Nanobody variants against a helix-turn-helix domain-containing protein

The target was a helix-turn-helix domain-containing protein from Gammaproteobacteria.

Target sequence: MKKTLRYNYRLKPTAQQEAKLIEFGSYARGLWNFLLSENKRQYEVDKTFIFYNEMASKIKEIKKLPEFAWVKAFDSGASQQVARDLDTALKKGTSKTSHQHFPKFKISYRVKKQHNDSYRSVNNNNCIRIEKGAITLPKVGAVPIVLHRCLVSKIKTATF

Starting nanobody (VHH), numbered sequentially rather than by an antibody scheme: QVQLVETGGGLVQPGGSLRLSCTASGFTFDNYAMHWVRQAPGKGLEWLSGIMPYGEDTFYADSVKGRFTISRDNAKNTLYLQMNSLQPDDTAVYFCAKEQHPYAPDLSYYWGQGTQVTVSS

This is the structural model for those sequences.
């Protein structure tokens, strides 16, 4: 049986890096909302849902549009992970046996006085590394961390 | 340039109703979630309500839930707020707000000039 381990580390980002991490959290929410909206419209037309492969294609398409330029600025592994997370939520939300609700749109709690945004980056082609007391993240750079335990396996994902 | 123009404010008695309108131009209206926000005298901004680009979902602050109804008419590039059962504590300048990015509501919004709502006996 394959075993997955989770590690929690304290980050020491610069102010610029912290702003980028916060910005990427809002991009993950926006992309989730876009893909869910596309799914709701598809379902209204023909009672079918859009799953991961088509969602990934839609992300590629909107990157070409000027009003969606922020999708290009997002961590591309994270954008794929949003599509995978929504795919899972759709399958659970439409399953007759899961009793889980259909996925919901997300709204920023910054207007409501709190930040709840997060995003997950995927370690494709060794793009996430821990070296010299820092974690290197796509489009964020090397962020110092407080290491308190040894890593025993390759990083698969990192959540912020 | 993005323009948002709020109208429909005014003086109303407690328990009264008003309907606010926000006419939008300078962007593709049906690509954006829209919001209503207010600022009471001497207070910060308070988010009230949000609506997804095609009206497929709406959201309300607890302070207005059940009394206010957000809607949009994408053919007219217009956002609405129906306000019922108004009370003196609803006295504020009301703004409509556009999110900076489609479907990625972030901290940067475009705002209108606002419309004054005064609830007084």
């Amino acid at each position: 049986m394959k075993k997955t381990l989770r590690y929690n580390y304290r980050l020491k980002p610069t102010a610029q890096q912290e702003a980028k991490l916060i910005e990427f959290g809002s991009y993950a929410r926006g992309l989730w909302n876009f893909l869910l909206s596309e799914n709701k419209r598809q379902y209204e037309v023909d009672k079918t849902f859009i799953f991961y492969n088509e969602m990934a294609s839609k992300i590629k398409e909107i990157k070409k549009l000027p009003e969606f330029a922020w999708v290009k600025a997002f961590d591309s592994g994270a954008s794929q992970q949003v599509a995978r997370d929504l795919d899972t939520a759709l399958k659970k939300g439409t399953s007759k046996t899961s009793h889980q609700h259909f996925p919901k749109f997300k709204i920023s709690y910054r207007v409501k006085k709190q930040h709840n945004d997060s995003y997950r980056s995927v370690n494709n082609n060794n793009c996430i590394r821990i070296e010299k007391g820092a974690i290197t993240l796509p489009k964020v750079g090397a962020v110092p961390i407080v290491l308190h335990r040894c890593l025993v396996s390759k990083i698969k994902t990192a959540t912020f | 340039q993005v323009q948002l123009v709020e109208t429909g404010g005014g003086l109303v008695q407690p328990g009264g109703s008003l309907r606010l309108s926000c006419t939008a131009s300078g962007f593709t209206f049906d690509n954006y979630a829209m919001h209503w926000v207010r600022q009471a005298p001497g207070k910060g901004l308070e988010w009230l309500s949000g609506i997804m680009p095609y009206g497929e979902d709406t959201f309300y602050a607890d302070s207005v839930k059940g009394r206010f109804t957000i809607s949009r008419d994408n053919a007219k590039n217009t956002l609405y707020l129906q306000m019922n059962s108004l009370q003196p504590d609803d006295t504020a300048v009301y703004f409509c707000a556009k999110e900076q990015h489609p479907y990625a509501p972030d901290l940067s919004y475009y705002w209108g000039q606002g419309t004054q709502v005064t609830v007084s006996s």

All structures and binding outcomes here are predictions, with no experimental measurements behind them.

The L107→G edit in the binder's CDR3 was predicted to spare affinity for the target. The leucine had rested against target R110, whereas glycine, which has no side chain, only grazed it. That contact therefore appeared to contribute little. The starting design remained the parent sequence, the best design so far and the basis for the next variant.

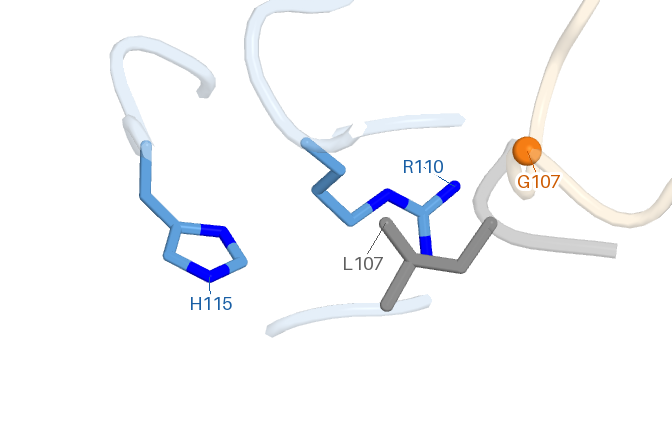
L107→G beside target R110 and H115, with the old side chain in gray, the new residue in orange and target residues in blue. Only one of the repeated predictions is pictured each time, with dashes for its possible hydrogen bonds; only those that persist from model to model count as bonds in the text.

In silico, P105→L in CDR3 raised affinity for the target. The proline had lain against target R29 and hydrogen-bonded to it through the backbone. Leucine instead contacted target N33, F105, K106 and I107, and formed a backbone-to-backbone hydrogen bond with target S108. Binder A104 took over the bond to target R29, binder Y103 traded its bond to target S37 for a backbone bond to N33, and binder F59 reached target F105. Leucine offers more nonpolar surface and a backbone NH that proline lacks, and either may have helped seat the loop. This variant became the parent sequence.

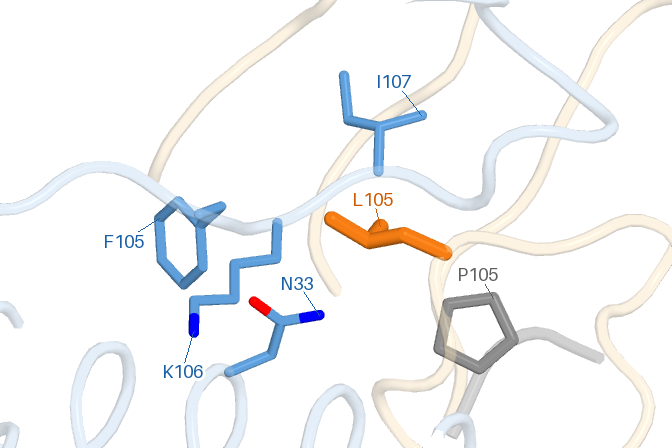
P105→L with target N33, F105, K106 and I107, the old binder laid onto the new pose.

Per the model, A104→I in CDR3 probably boosted affinity for the target. Alanine had offered only its backbone hydrogen bond to target R29. Isoleucine kept that bond and settled against target S26, Y27 and W70, suggesting that its larger hydrophobic side chain covered an aromatic patch that alanine could not reach. Elsewhere, binder E56 gained contact with target K40, and binder D106 lost a salt bridge to target R110. The edit was carried forward.

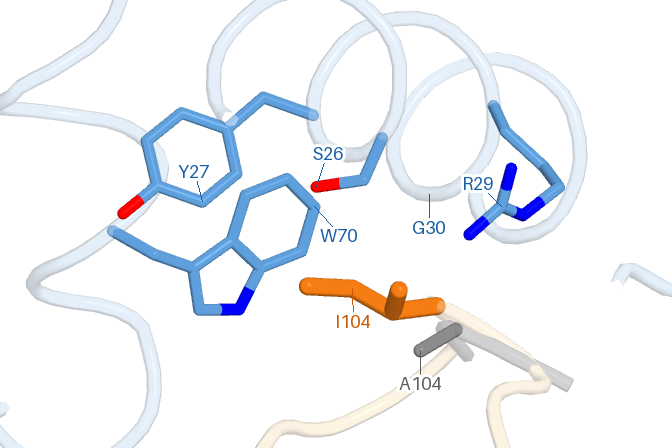
A104→I among target S26, Y27, R29, G30 and W70.

The predicted grip of the S108→N variant on the target neither tightened nor loosened. Neither serine nor asparagine made a lasting target contact from this CDR3 position, which probably explained why the polar exchange mattered so little. The parent sequence was kept.

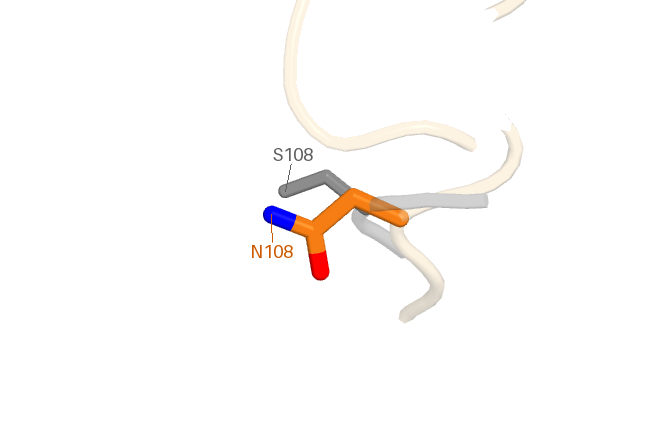
S108→N, with no target residue close enough to be drawn.

With G50→F introduced in CDR2, the computed affinity of the binder held steady. Glycine had made no consistent contact, while the phenylalanine ring reached target I107. An extra hydrophobic contact at this spot was apparently not enough to improve the design, and the edit was not retained.

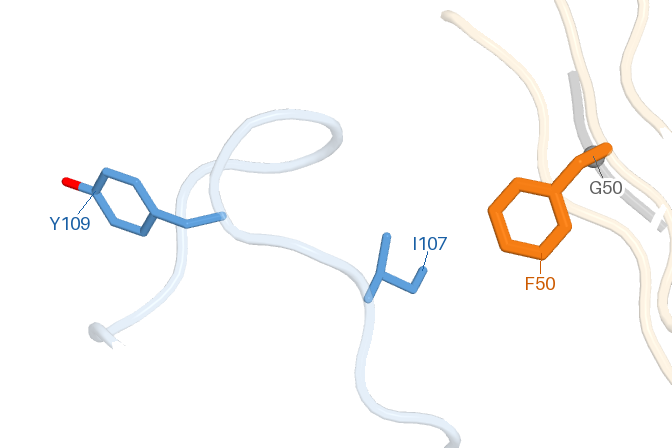
G50→F beside target I107 and Y109.

The H101→Q/P102→I edits in CDR3 were predicted to compromise affinity severely. Glutamine lay against target W70, as histidine had. Isoleucine kept the proline's contacts with target E67 and F68 and added a backbone hydrogen bond to W70, while binder Y32 lost contact with target E67. These modest changes did not explain so large a drop, and this variant alone could not separate the two edits. Both were discarded.

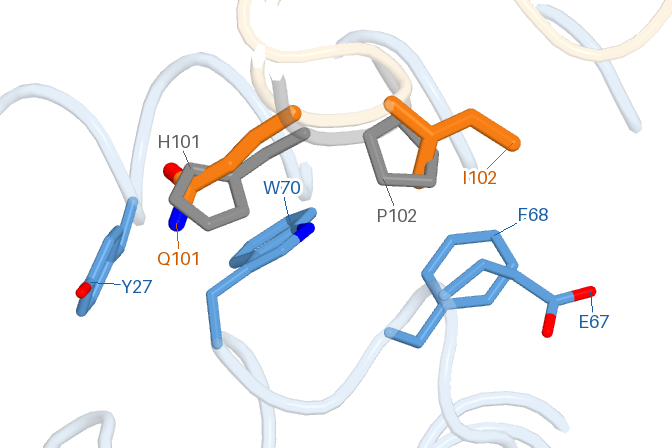
H101→Q/P102→I with target Y27, E67, F68 and W70.

In silico, I104→P lowered affinity for the target sharply. The backbone hydrogen bond to target R29 survived, but proline touched target G30 in place of S26, Y27 and W70, and the neighbouring binder L105 came away from target N33. Like alanine before it, proline seemed too short to cover the aromatic patch, and its constrained backbone may also have disturbed the loop. The parent sequence kept I104.

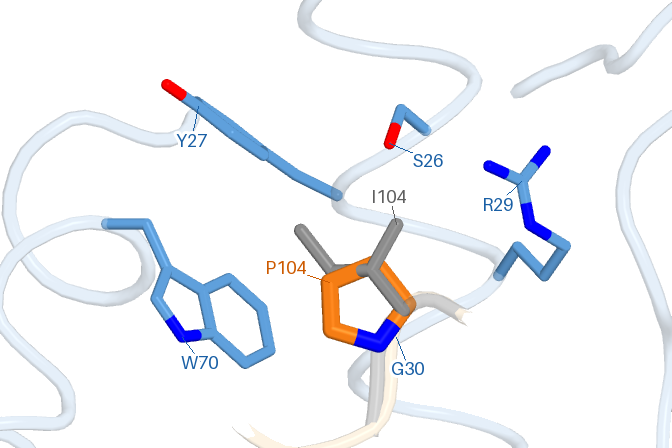
I104→P among target S26, Y27, R29, G30 and W70.

Per the model, L107→V probably did not alter affinity. In this parent sequence the leucine leaned on target Y109, whereas valine touched target V111 and made a backbone hydrogen bond to R110. Binder D106 regained its salt bridge to target R110 and binder Y32 hydrogen-bonded to target E67, while binder E56 lost contact with target K40. The added polar contacts brought no evident net benefit, and the edit was left out.

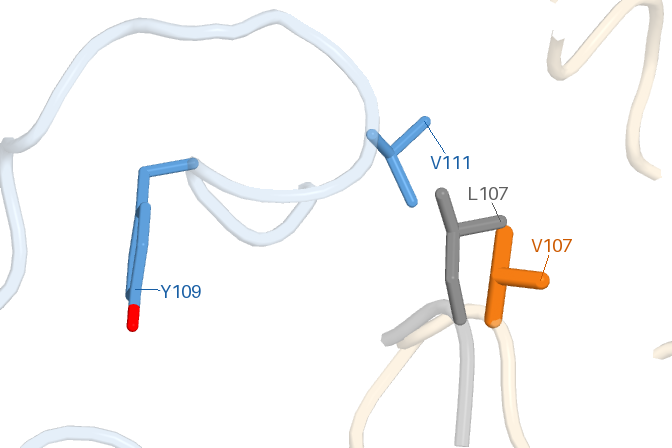
L107→V beside target Y109 and V111.

The modelled grip of the P102→I variant on the target loosened. Isoleucine again preserved the contacts with target E67 and F68 and added a backbone hydrogen bond to W70. Binder Y103 gained a hydrogen bond to target S37, and binder Y32 again lost target E67. Since the local contacts persisted, proline may have mattered for its compact shape or its restraint of the backbone. The drop was smaller than with H101→Q/P102→I, suggesting that glutamine had added to the cost of that pair. The parent sequence stayed as it was.

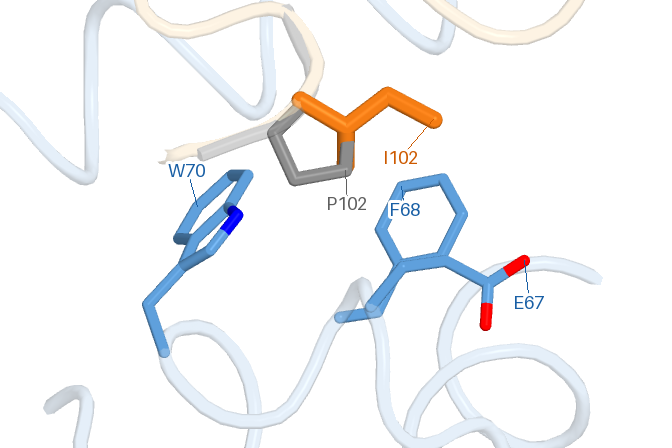
P102→I with target E67, F68 and W70.

With N31→L/H101→R introduced, the predicted affinity of the binder rose. In CDR1, asparagine had only brushed target E67 and F68, while leucine made fuller contact with E67. In CDR3, arginine kept the histidine's contact with target W70 and added a hydrogen bond to target Y27, as suits a long side chain with a donor-rich tip. The framework also met target K112, through contact with binder W47 and a backbone hydrogen bond from binder Y60, although the like charge of binder K65 now lay near it too. The gain could not be assigned to either edit alone, and both entered the parent sequence.

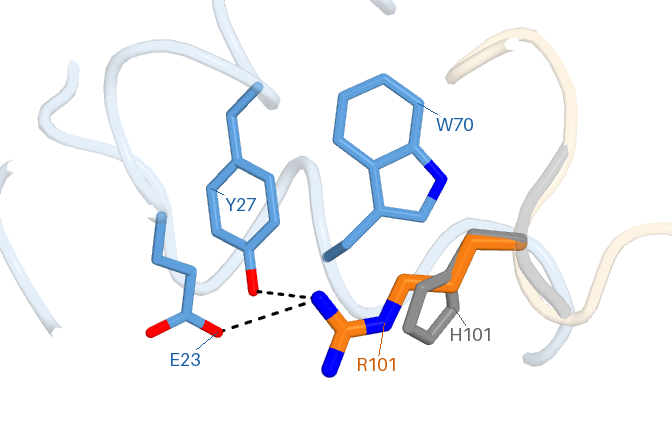
H101→R with target E23, Y27 and W70.

The L107→G edit, made on this new parent sequence, was predicted to leave affinity about the same. Leucine had contacted target R110 and V111, while glycine scarcely reached V111, and binder L105 lost contact with target N33. As in the starting design, the side chain at binder position 107 seemed dispensable. The edit was not carried forward.

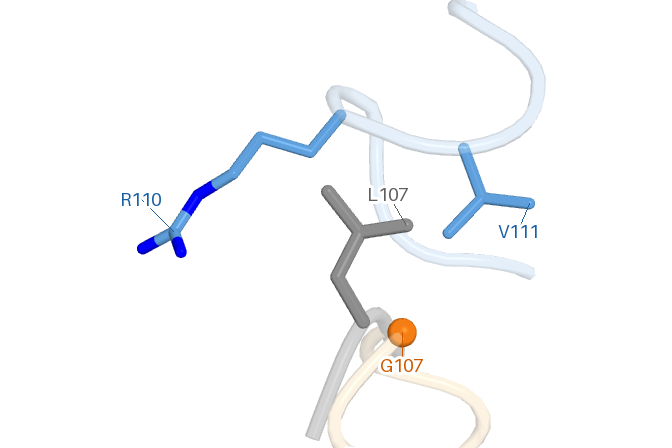
L107→G beside target R110 and V111.

In silico, R101→H/L107→G did not appreciably alter affinity. Histidine stayed against target W70 but lacked the hydrogen bond to Y27, and glycine exchanged the leucine's contacts for a faint one with target S108. The framework's approach to target K112 was lost, both the favorable contacts and the like-charge pairing. Arginine thus seemed inessential, which hinted that N31→L had contributed to the earlier gain, though that edit was never tried alone. The parent sequence was unchanged.

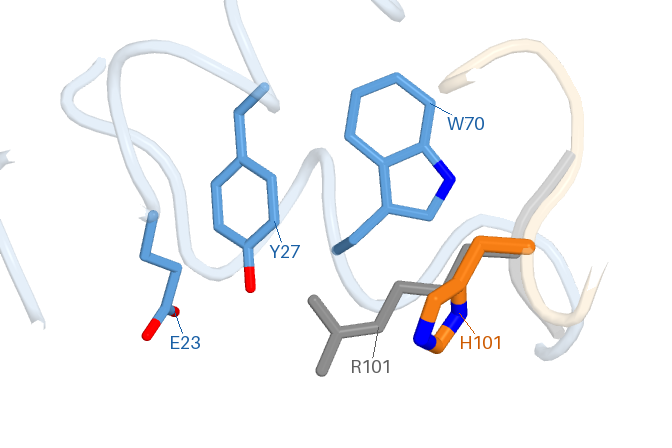
R101→H with target E23, Y27 and W70.

Per the model, E56→L/F59→R in CDR2 probably left affinity where it was. Glutamate had hydrogen-bonded to target S37 and touched K40 and F105, whereas leucine lay against S37, R41 and F105 without the bond. Arginine kept the phenylalanine's contact with target I107 but not with F105. Hydrogen bonds formed from binder T28 to target E67 and from binder Y103 to target S37, while the framework lost its hold on target V111 and K112. Gains and losses may have offset each other, and neither edit was kept.

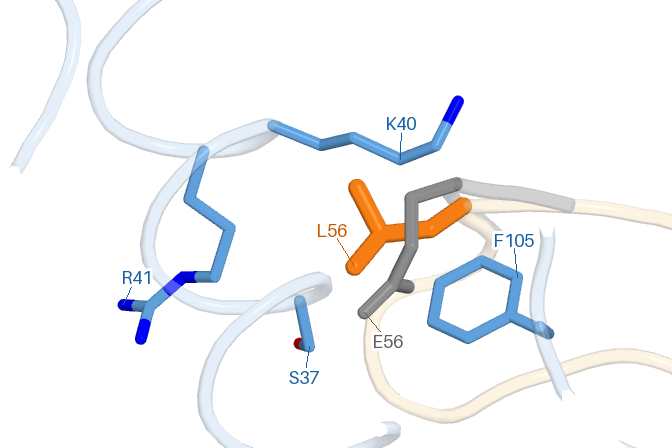
E56→L among target S37, K40, R41 and F105.

The predicted grip of the P102→W/D106→S variant on the target loosened greatly. Proline had sat against target E67 and F68, with a backbone hydrogen bond to W70 in this parent sequence, while aspartate had only skimmed target R29, S108 and V111. The variant could not be placed reliably on the target, so its new contacts were unknown. Replacing a compact proline with bulky tryptophan was a plausible cause, but a role for D106→S could not be excluded. Both edits were dropped.

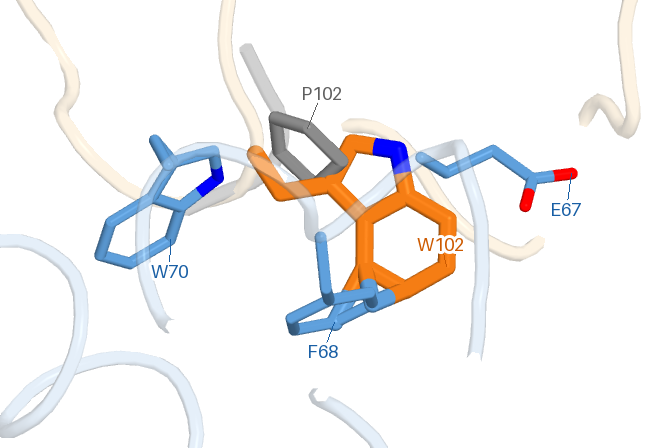
P102→W with target E67, F68 and W70.

With S108→N introduced into the current parent sequence, the computed affinity held steady. Once more, neither residue kept a stable contact with the target. A hydrogen bond appeared elsewhere, between binder Y54 and target R41, without apparent benefit, and serine was retained.

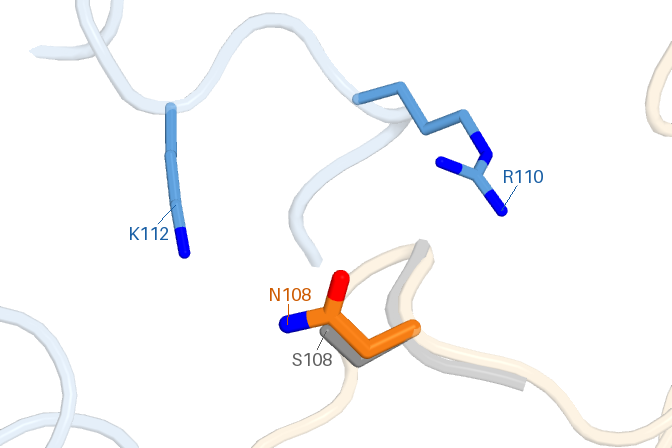
S108→N with target R110 and K112.

The D57→V/P102→F edits were predicted to compromise affinity heavily. In CDR2, valine kept the aspartate's contact with target F105 and added K40, which binder E56 lost. In CDR3, phenylalanine reproduced the proline's contacts with target E67, F68 and W70. Binder W47 shifted from target V111 and K112 to Y109, and binder L105 gained target F105. The contacts did not readily explain the size of the loss. It matched the other variants that replaced P102, although D57→V was never tested separately. The parent sequence was kept.

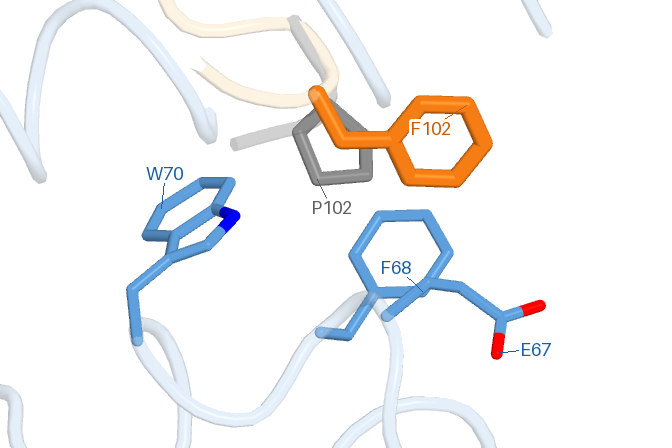
P102→F with target E67, F68 and W70.

The best design overall carried N31→L/H101→R/A104→I/P105→L. It was predicted to bind far better than the start, with moderate confidence in its modelled interface.

Final sequence: QVQLVETGGGLVQPGGSLRLSCTASGFTFDLYAMHWVRQAPGKGLEWLSGIMPYGEDTFYADSVKGRFTISRDNAKNTLYLQMNSLQPDDTAVYFCAKEQRPYILDLSYYWGQGTQVTVSS

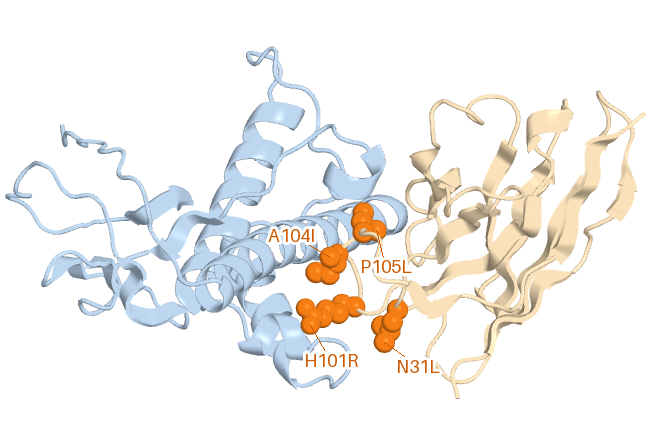
The whole final complex, with the target in pale blue, the binder in pale orange and the side chains that differ from the start as orange spheres.

The predictions favored an interface carried by binder CDR3 positions 102 to 105. They preferred proline at 102, against target E67 and F68, and a sizeable aliphatic side chain such as isoleucine at 104, against target S26, Y27 and W70. At 105 they preferred leucine, which reached target N33 and I107 and paired its backbone with target S108. Binder Y103 lay among target G30, N33, F34, S37 and F68 but was never varied. Leucine at binder position 31 and arginine at 101 were favored as a pair, although histidine at 101 also seemed acceptable.

Around this core, CDR2 covered target F105 and I107 and tolerated the edits tried at binder positions 50, 56 and 59, while binder positions 107 and 108 showed no preference among the residues tried. The predictions argued against proline at binder positions 104 and 105, and less certainly against glutamine at 101. Most consistently, they disfavored variants that replaced binder P102 with a larger hydrophobic residue, even when its contacts appeared to survive.